# Designing a minibinder against a carboxymuconolactone decarboxylase family protein

The target was a carboxymuconolactone decarboxylase family protein from Actinomycetes.

Target sequence: MTRMSIGEINRTAYANVARMDTYCREALGAELYDLIKLRASIVNGCGFCVDMHSTDLAAMGMPWRKIIAVSAWQHAGALFDDRERSVFALTDAVTRIGPDSVTDEIWDAVAAHFDAEAIGDLLVAISTINVWNRLAISTETVPVVDGSGDAGESGDSGGAPATPAP

Starting binder: NNAAGYDQDEVEKVLRLFLEHLDREVRMKPKNKRRIREAIERAIEMVREGASGDDIFEVLEQVKPLLSERLLRVYYEIWYLLQ

A model of the two together, with the target as the first chain:
Amino acid sequence: MTRMSIGEINRTAYANVARMDTYCREALGAELYDLIKLRASIVNGCGFCVDMHSTDLAAMGMPWRKIIAVSAWQHAGALFDDRERSVFALTDAVTRIGPDSVTDEIWDAVAAHFDAEAIGDLLVAISTINVWNRLAISTETVPVVDGSGDAGESGDSGGAPATPAP
Amino acid sequence: NNAAGYDQDEVEKVLRLFLEHLDREVRMKPKNKRRIREAIERAIEMVREGASGDDIFEVLEQVKPLLSERLLRVYYEIWYLLQ
Repeated sequence: MTRMSIGEINRTAYANVARMDTYCREALGAELYDLIKLRASIVNGCGFCVDMHSTDLAAMGMPWRKIIAVSAWQHAGALFDDRERSVFALTDAVTRIGPDSVTDEIWDAVAAHFDAEAIGDLLVAISTINVWNRLAISTETVPVVDGSGDAGESGDSGGAPATPAP
Repeated sequence: NNAAGYDQDEVEKVLRLFLEHLDREVRMKPKNKRRIREAIERAIEMVREGASGDDIFEVLEQVKPLLSERLLRVYYEIWYLLQ
């Protein structure tokens, strides 16, 4: 049960976050952006977002062992390359933002793989998913769990979302 | 000539993004995916024909109850672009 529907009540603000989301997907590509979104969502503890972004990565063909390993990326070995690890390190640092969180080491690692424009897009992308995480957590938005655990063809099982998501 | 009052290329681009997101709805029942797809494809035709933003959005409103959160985000983005 969600506390409120930001999409219904604060439509313009919600739409502008959605436009930022679309920009980030185009700028970084769907796979990298979904990895960023999944990692930030894990760090923030947003179950709604973790469900969405892990499912999206799986739908793109990423093996579940790699998807799950995002939760422990620092010790996942060759499941992630250096480019992906640099993005996870930046994602963690920006999500847990503080005056010293984005160290020179983290910055240099992303700069080895991304130009200035792409680094700016990474920062905007991490910030955008953090907006979604905050809205979902604050409104108590949780994954939709339908009754379709049975295989019956009794029509829609009532699992449709009762409220528009934030 | 764009008498419709919105950026037709941008709206069509986001409508096609909607279809990409729809294809990734692995948990959605096929009949609902078809209804949504038909509505979005109709909306794309209407954009190409220069239909009013209100008429286009009315088509999307008919499928709003079927939309997942991911699709609702794009739905509200299209609403914004059609203002």

All structures and effects on binding described here were computed, and none has been tested experimentally.

## Y76R

Y76R, in binder helix 4, was expected to hurt binding relative to the parent sequence, the best design so far. The tyrosine had rested against target G7, R11 and Y14 and hydrogen-bonded to E8. Arginine formed a salt bridge with E8 but brought its positive charge near the target's R11, which may have outweighed the gain.

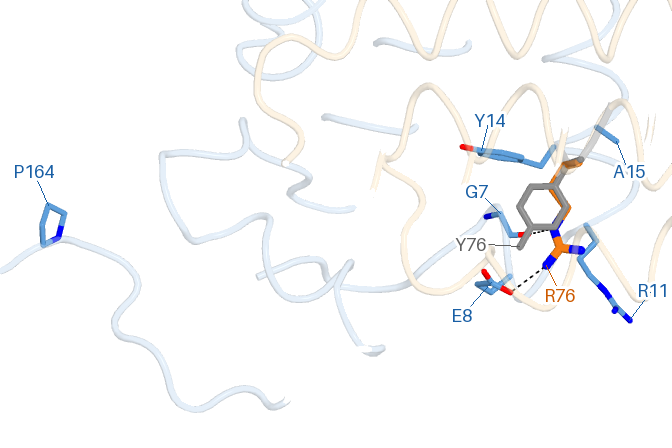
Y76R beside target G7, E8, R11 and Y14, with the old side chain gray, the new one orange and target residues blue. The close-ups each come from a single predicted structure, whose polar contacts are dashed; only those that persist from model to model count as bonds in the text.

## L17F, R27Q, E77R and Y80E

Together, L17F, R27Q, E77R and Y80E were expected to hurt badly. The variant could not be placed reliably on the target, so its contacts were unknown. The original residues had bridged to target D51 and covered A15, A18, R19, T22 and R25, leaving several possible culprits.

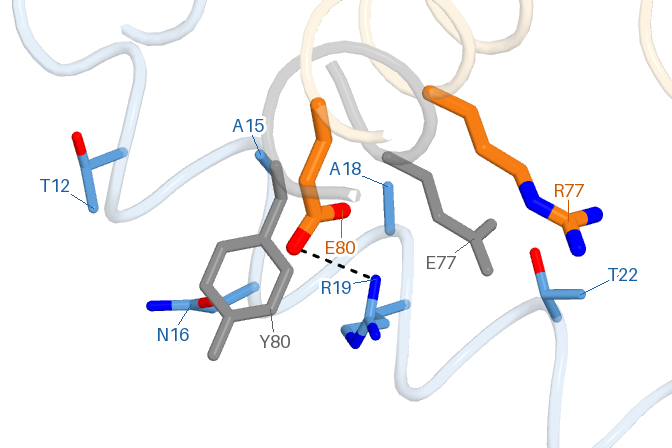
E77R and Y80E with target A15, A18, R19 and T22.

## H21W, R24L, E69F and R73K

A large predicted loss followed H21W, R24L, E69F and R73K. Binder W21 gained packing against target R25, and L24 lay against A59 instead of M60. Binder F69 kept contact with target F48 but could not retain the glutamate's hydrogen bond to Y14. Binder K73 bridged to target D21 while approaching the similarly charged K37. The binder also moved, and no edit could be blamed individually.

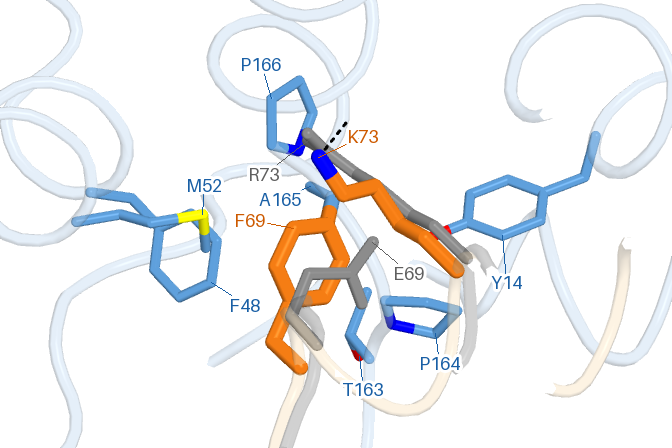
E69F and R73K near target Y14, F48, M52 and A165.

## E20I

E20I, in helix 1, left predicted binding essentially unchanged. The glutamate had formed a salt bridge with target R25, which isoleucine only grazed. Either that bridge was worth little, or a new contact between binder L81 and target R19 compensated as the binder shifted.

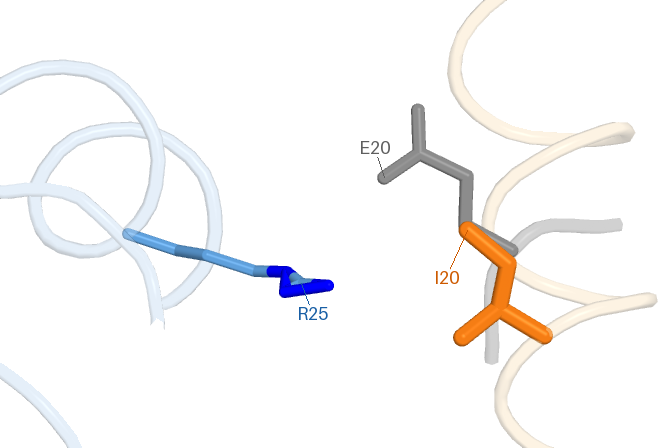
E20I beside target R25.

## E10K, E69F, R73K and E77L

The combination of E10K, E69F, R73K and E77L was expected to hurt severely. Binder K10 sat near target R19, and K73 near target K37, both pairings of positive charges. Hydrogen bonds from binder position 69 to target Y14 and from position 77 to T22 disappeared, as did packing between position 73 and Y14. Repulsion and lost contacts could both have contributed.

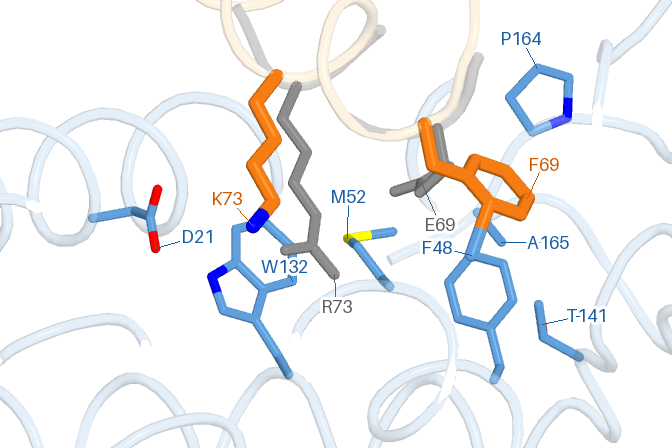
E69F and R73K among target D21, F48, M52 and W132.

## K13Q, R24I, R73L and Y76W

K13Q, R24I, R73L and Y76W were also expected to hurt greatly. Glutamine gave up the salt bridge to target E26, and isoleucine merely brushed A59. Binder L73 retained target W132 but exchanged Y14 for A18, while W76 covered the tyrosine's old site without hydrogen-bonding to E8. The added hydrophobic surface apparently did not repay the lost polar interactions.

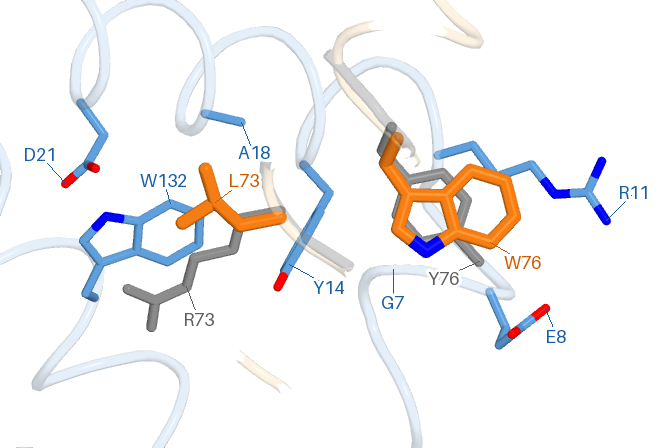
Y76W and R73L with target E8, R11, Y14, A18 and W132.

## Y80S

Predicted binding hardly moved with Y80S, near the end of helix 4. The tyrosine had covered target A15 and R19, whereas the small serine scarcely reached A15. In the shifted complex, binder E10 and L81 both settled against target R19, perhaps standing in for the ring.

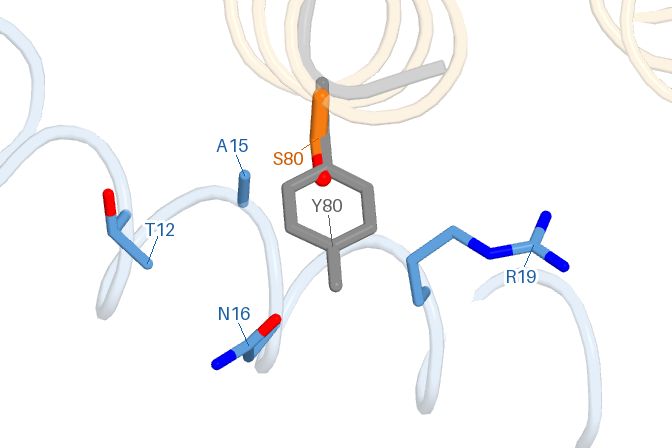
Y80S near target A15 and R19.

## K29Y, L67I, R73M and E77D

The variant carrying K29Y, L67I, R73M and E77D was expected to hurt binding substantially. Binder loop residue Y29 reached the target's glycine-rich tail, while position 67 still made no lasting contact. Binder M73 kept target W132 but left Y14, and D77 bridged to R19. As the binder moved, its L17 lost target T22 and its R27 lost the hydrogen bond to T55, so the damage may have been spread across the interface.

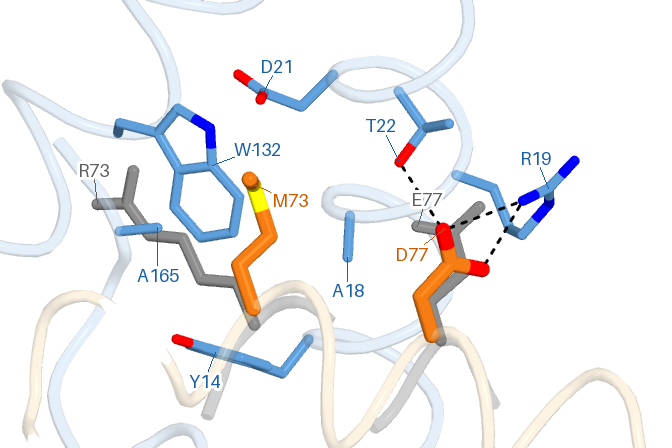
R73M and E77D with target Y14, A18, R19, T22 and W132.

## E20Y

E20Y was expected neither to help nor to hurt. The ring lay against target R25 in place of the salt bridge. Together with E20I, this suggested that binder position 20 did not need a negative charge.

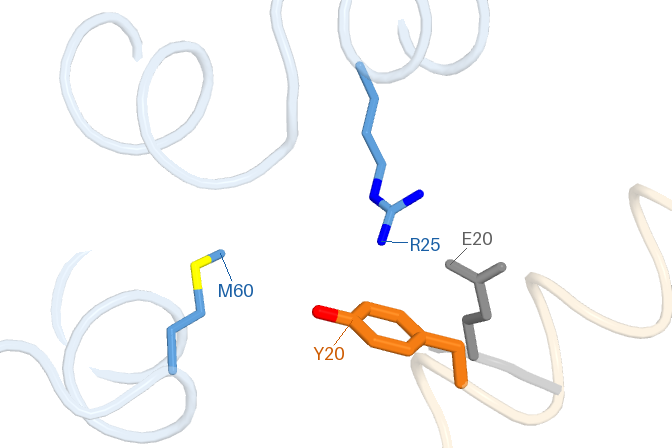
E20Y near target R25 and M60.

## W79D

W79D, in helix 4, was expected to hurt. Tryptophan had rested on target R11 and T12; aspartate replaced that packing with a salt bridge to R11, and the binder shifted. A broad ring lying along an arginine may have been worth more here than a complementary charge.

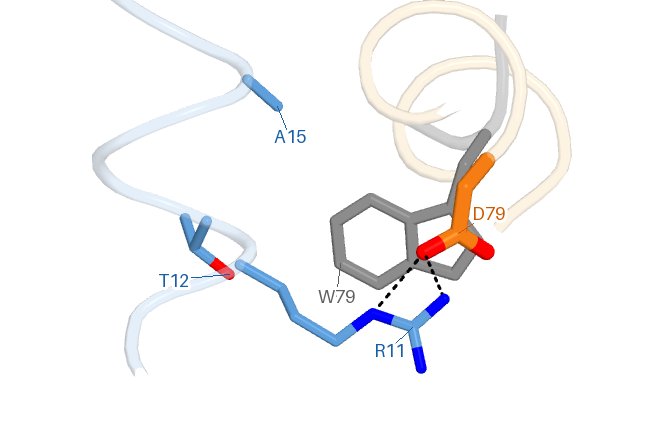
W79D beside target R11, T12 and A15.

## R70K

R70K, also in helix 4, was expected to help and became part of the parent sequence. Lysine preserved the salt bridge to target D56 and added packing against M52 and D56. Binder Y80 and L81 also gained contacts with target N16 and R19, respectively. The slimmer side chain probably fitted better while supplying the same charge.

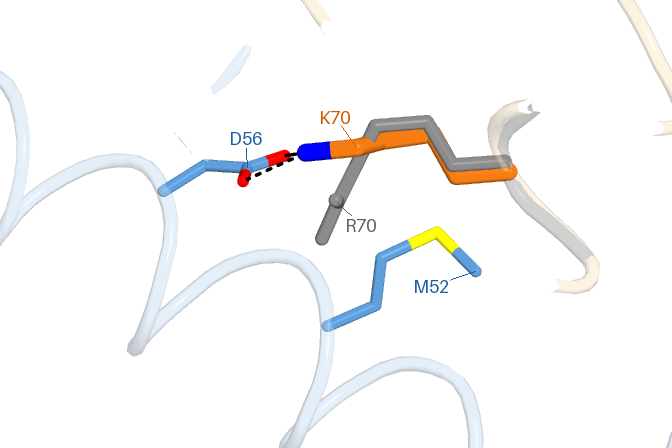
R70K with target M52 and D56.

## N32H

Against the new parent sequence, N32H made no appreciable predicted difference and was not kept. The asparagine, in helix 2, had no stable target contact, and histidine only skimmed target A151, probably too lightly to matter.

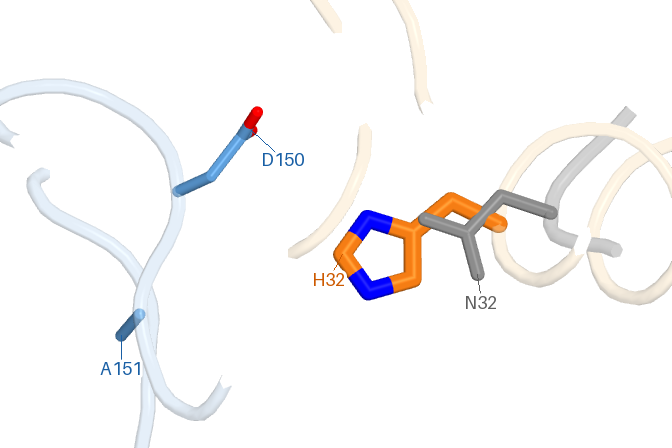
N32H near target D150 and A151.

## K13Y, R24A, K70I and R73M

Predicted binding fell sharply with K13Y, R24A, K70I and R73M. Tyrosine reduced the salt bridge with target E26 to a hydrogen bond and packing. Alanine withdrew from target M60, and isoleucine lost the bridge to D56, although methionine retained Y14 and W132. Removing the positive partners of the target's acidic residues was a plausible cause, though not an isolated one.

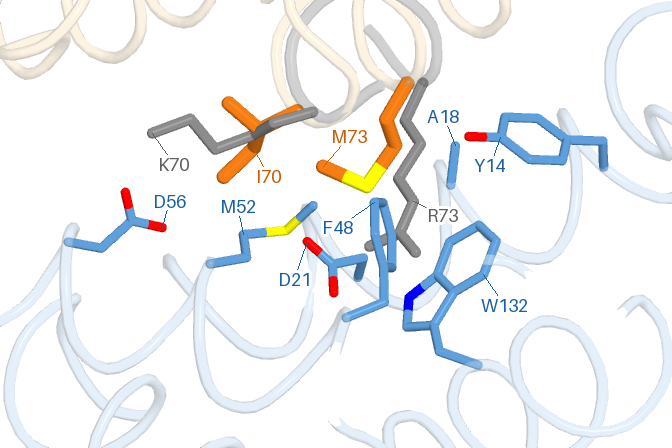
R73M and K70I among target Y14, M52, D56 and W132.

## L17K

L17K alone was expected to hurt a great deal. This helix 1 leucine had nestled against target T22 and R25. Lysine hydrogen-bonded to T22 but lost R25, and the accompanying shift broke the salt bridge between binder E77 and target R19. A positive charge was probably ill suited to this arginine-flanked patch.

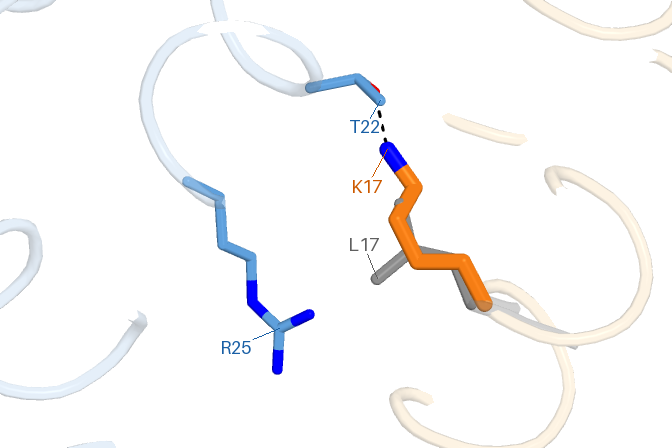
L17K beside target T22 and R25.

## R24Y, N32H, V74M and E77L

R24Y, N32H, V74M and E77L together were expected to help, and all entered the parent sequence. Binder Y24 kept the packing on target A59 and M60 while removing a positive charge near R25. Binder H32 now met target D150, and M74 lightly touched T22. Binder L77 stayed against target A18 and R19 but gave up the R19 salt bridge and T22 hydrogen bond.

Relief of repulsion at position 24 may have contributed, but no edit could take sole credit. N32H had been neutral alone, and both E77L and other uncharged residues at 24 had appeared in unfavorable combinations.

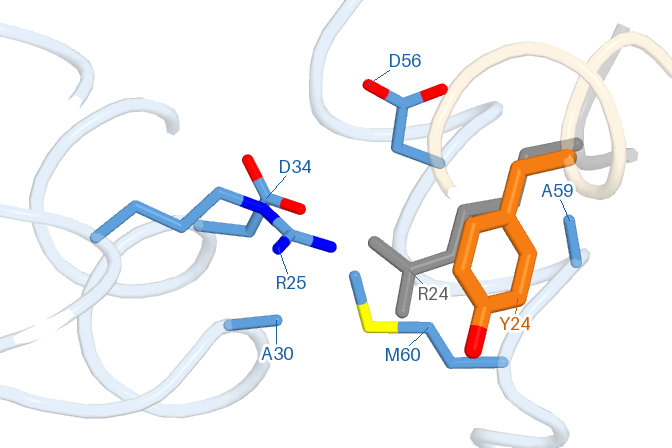
R24Y with target R25, D56, A59 and M60.

## W79Y

Even the conservative W79Y was expected to hurt. Both rings lay against target R11, so the contacts did not explain the difference. As with W79D, the result was consistent with a preference for tryptophan's larger surface.

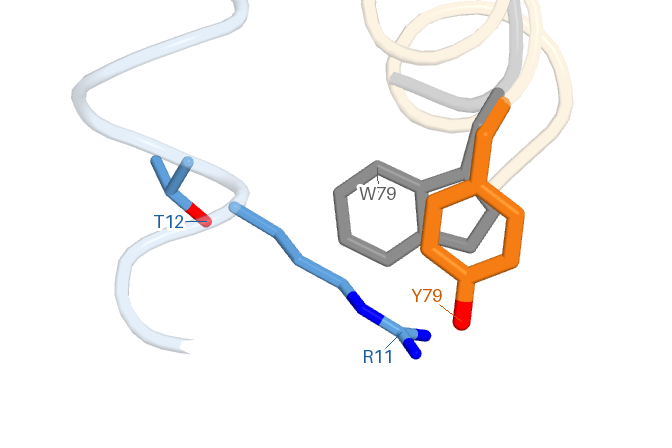
W79Y beside target R11 and T12.

## H21Y, E25Q, H32N and K70R

Combining H21Y, E25Q, H32N and K70R was expected to hurt. Binder Y21 exchanged packing on target R25 for a hydrogen bond, and binder position 25 stayed out of contact. Binder N32 lost target D150, while R70 kept the D56 bridge but approached the positive K37. This agreed with the earlier preference for lysine at 70, although the other edits could also have mattered.

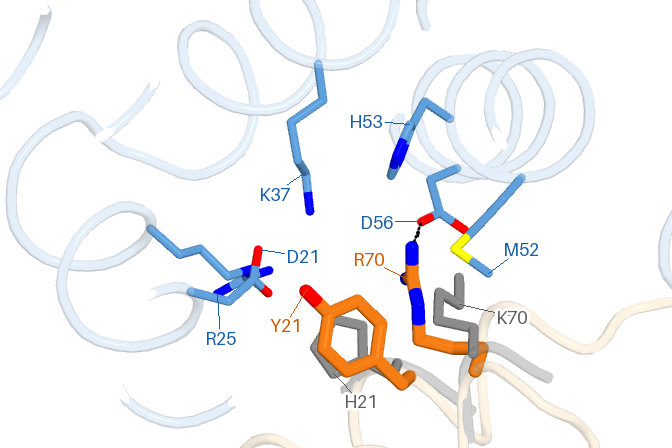
K70R and H21Y with target R25, K37, M52 and D56.

## The final design

The best design carried R24Y, N32H, R70K, V74M and E77L. It was predicted to bind far better than the start, with a confidently modeled interface.

Final binder: NNAAGYDQDEVEKVLRLFLEHLDYEVRMKPKHKRRIREAIERAIEMVREGASGDDIFEVLEQVKPLLSEKLLRMYYLIWYLLQ

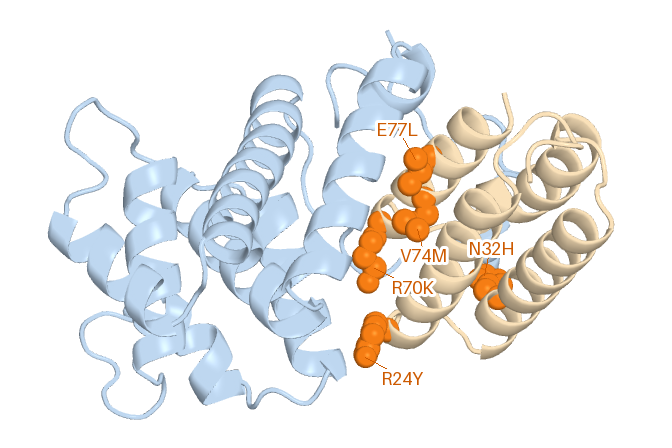
The final complex, with the target pale blue, the binder pale orange and side chains that differ from the start as orange spheres.

## What this target wants from a binder

The predictions favored an interface carried mainly by binder helices 1 and 4. Single edits gave the clearest guidance: leucine at 17 against target T22 and R25, lysine at 70 against M52 and D56, tyrosine at 76 between E8, R11 and Y14, and tryptophan at 79 over R11. Binder positions 20 and 80 were more tolerant, at least in the starting design.

Evidence from combined edits was less certain. It favored binder Y24 against target A59 and M60, and keeping the salt bridges from binder K13 to target E26 and from R27 to D51. Every variant that replaced binder R73, which lay against target Y14 and W132, fared much worse, but each carried other edits too.

The predictions argued against adding positive charge near the target's arginines, and against trading a well-seated ring or leucine for a salt bridge or hydrogen bond.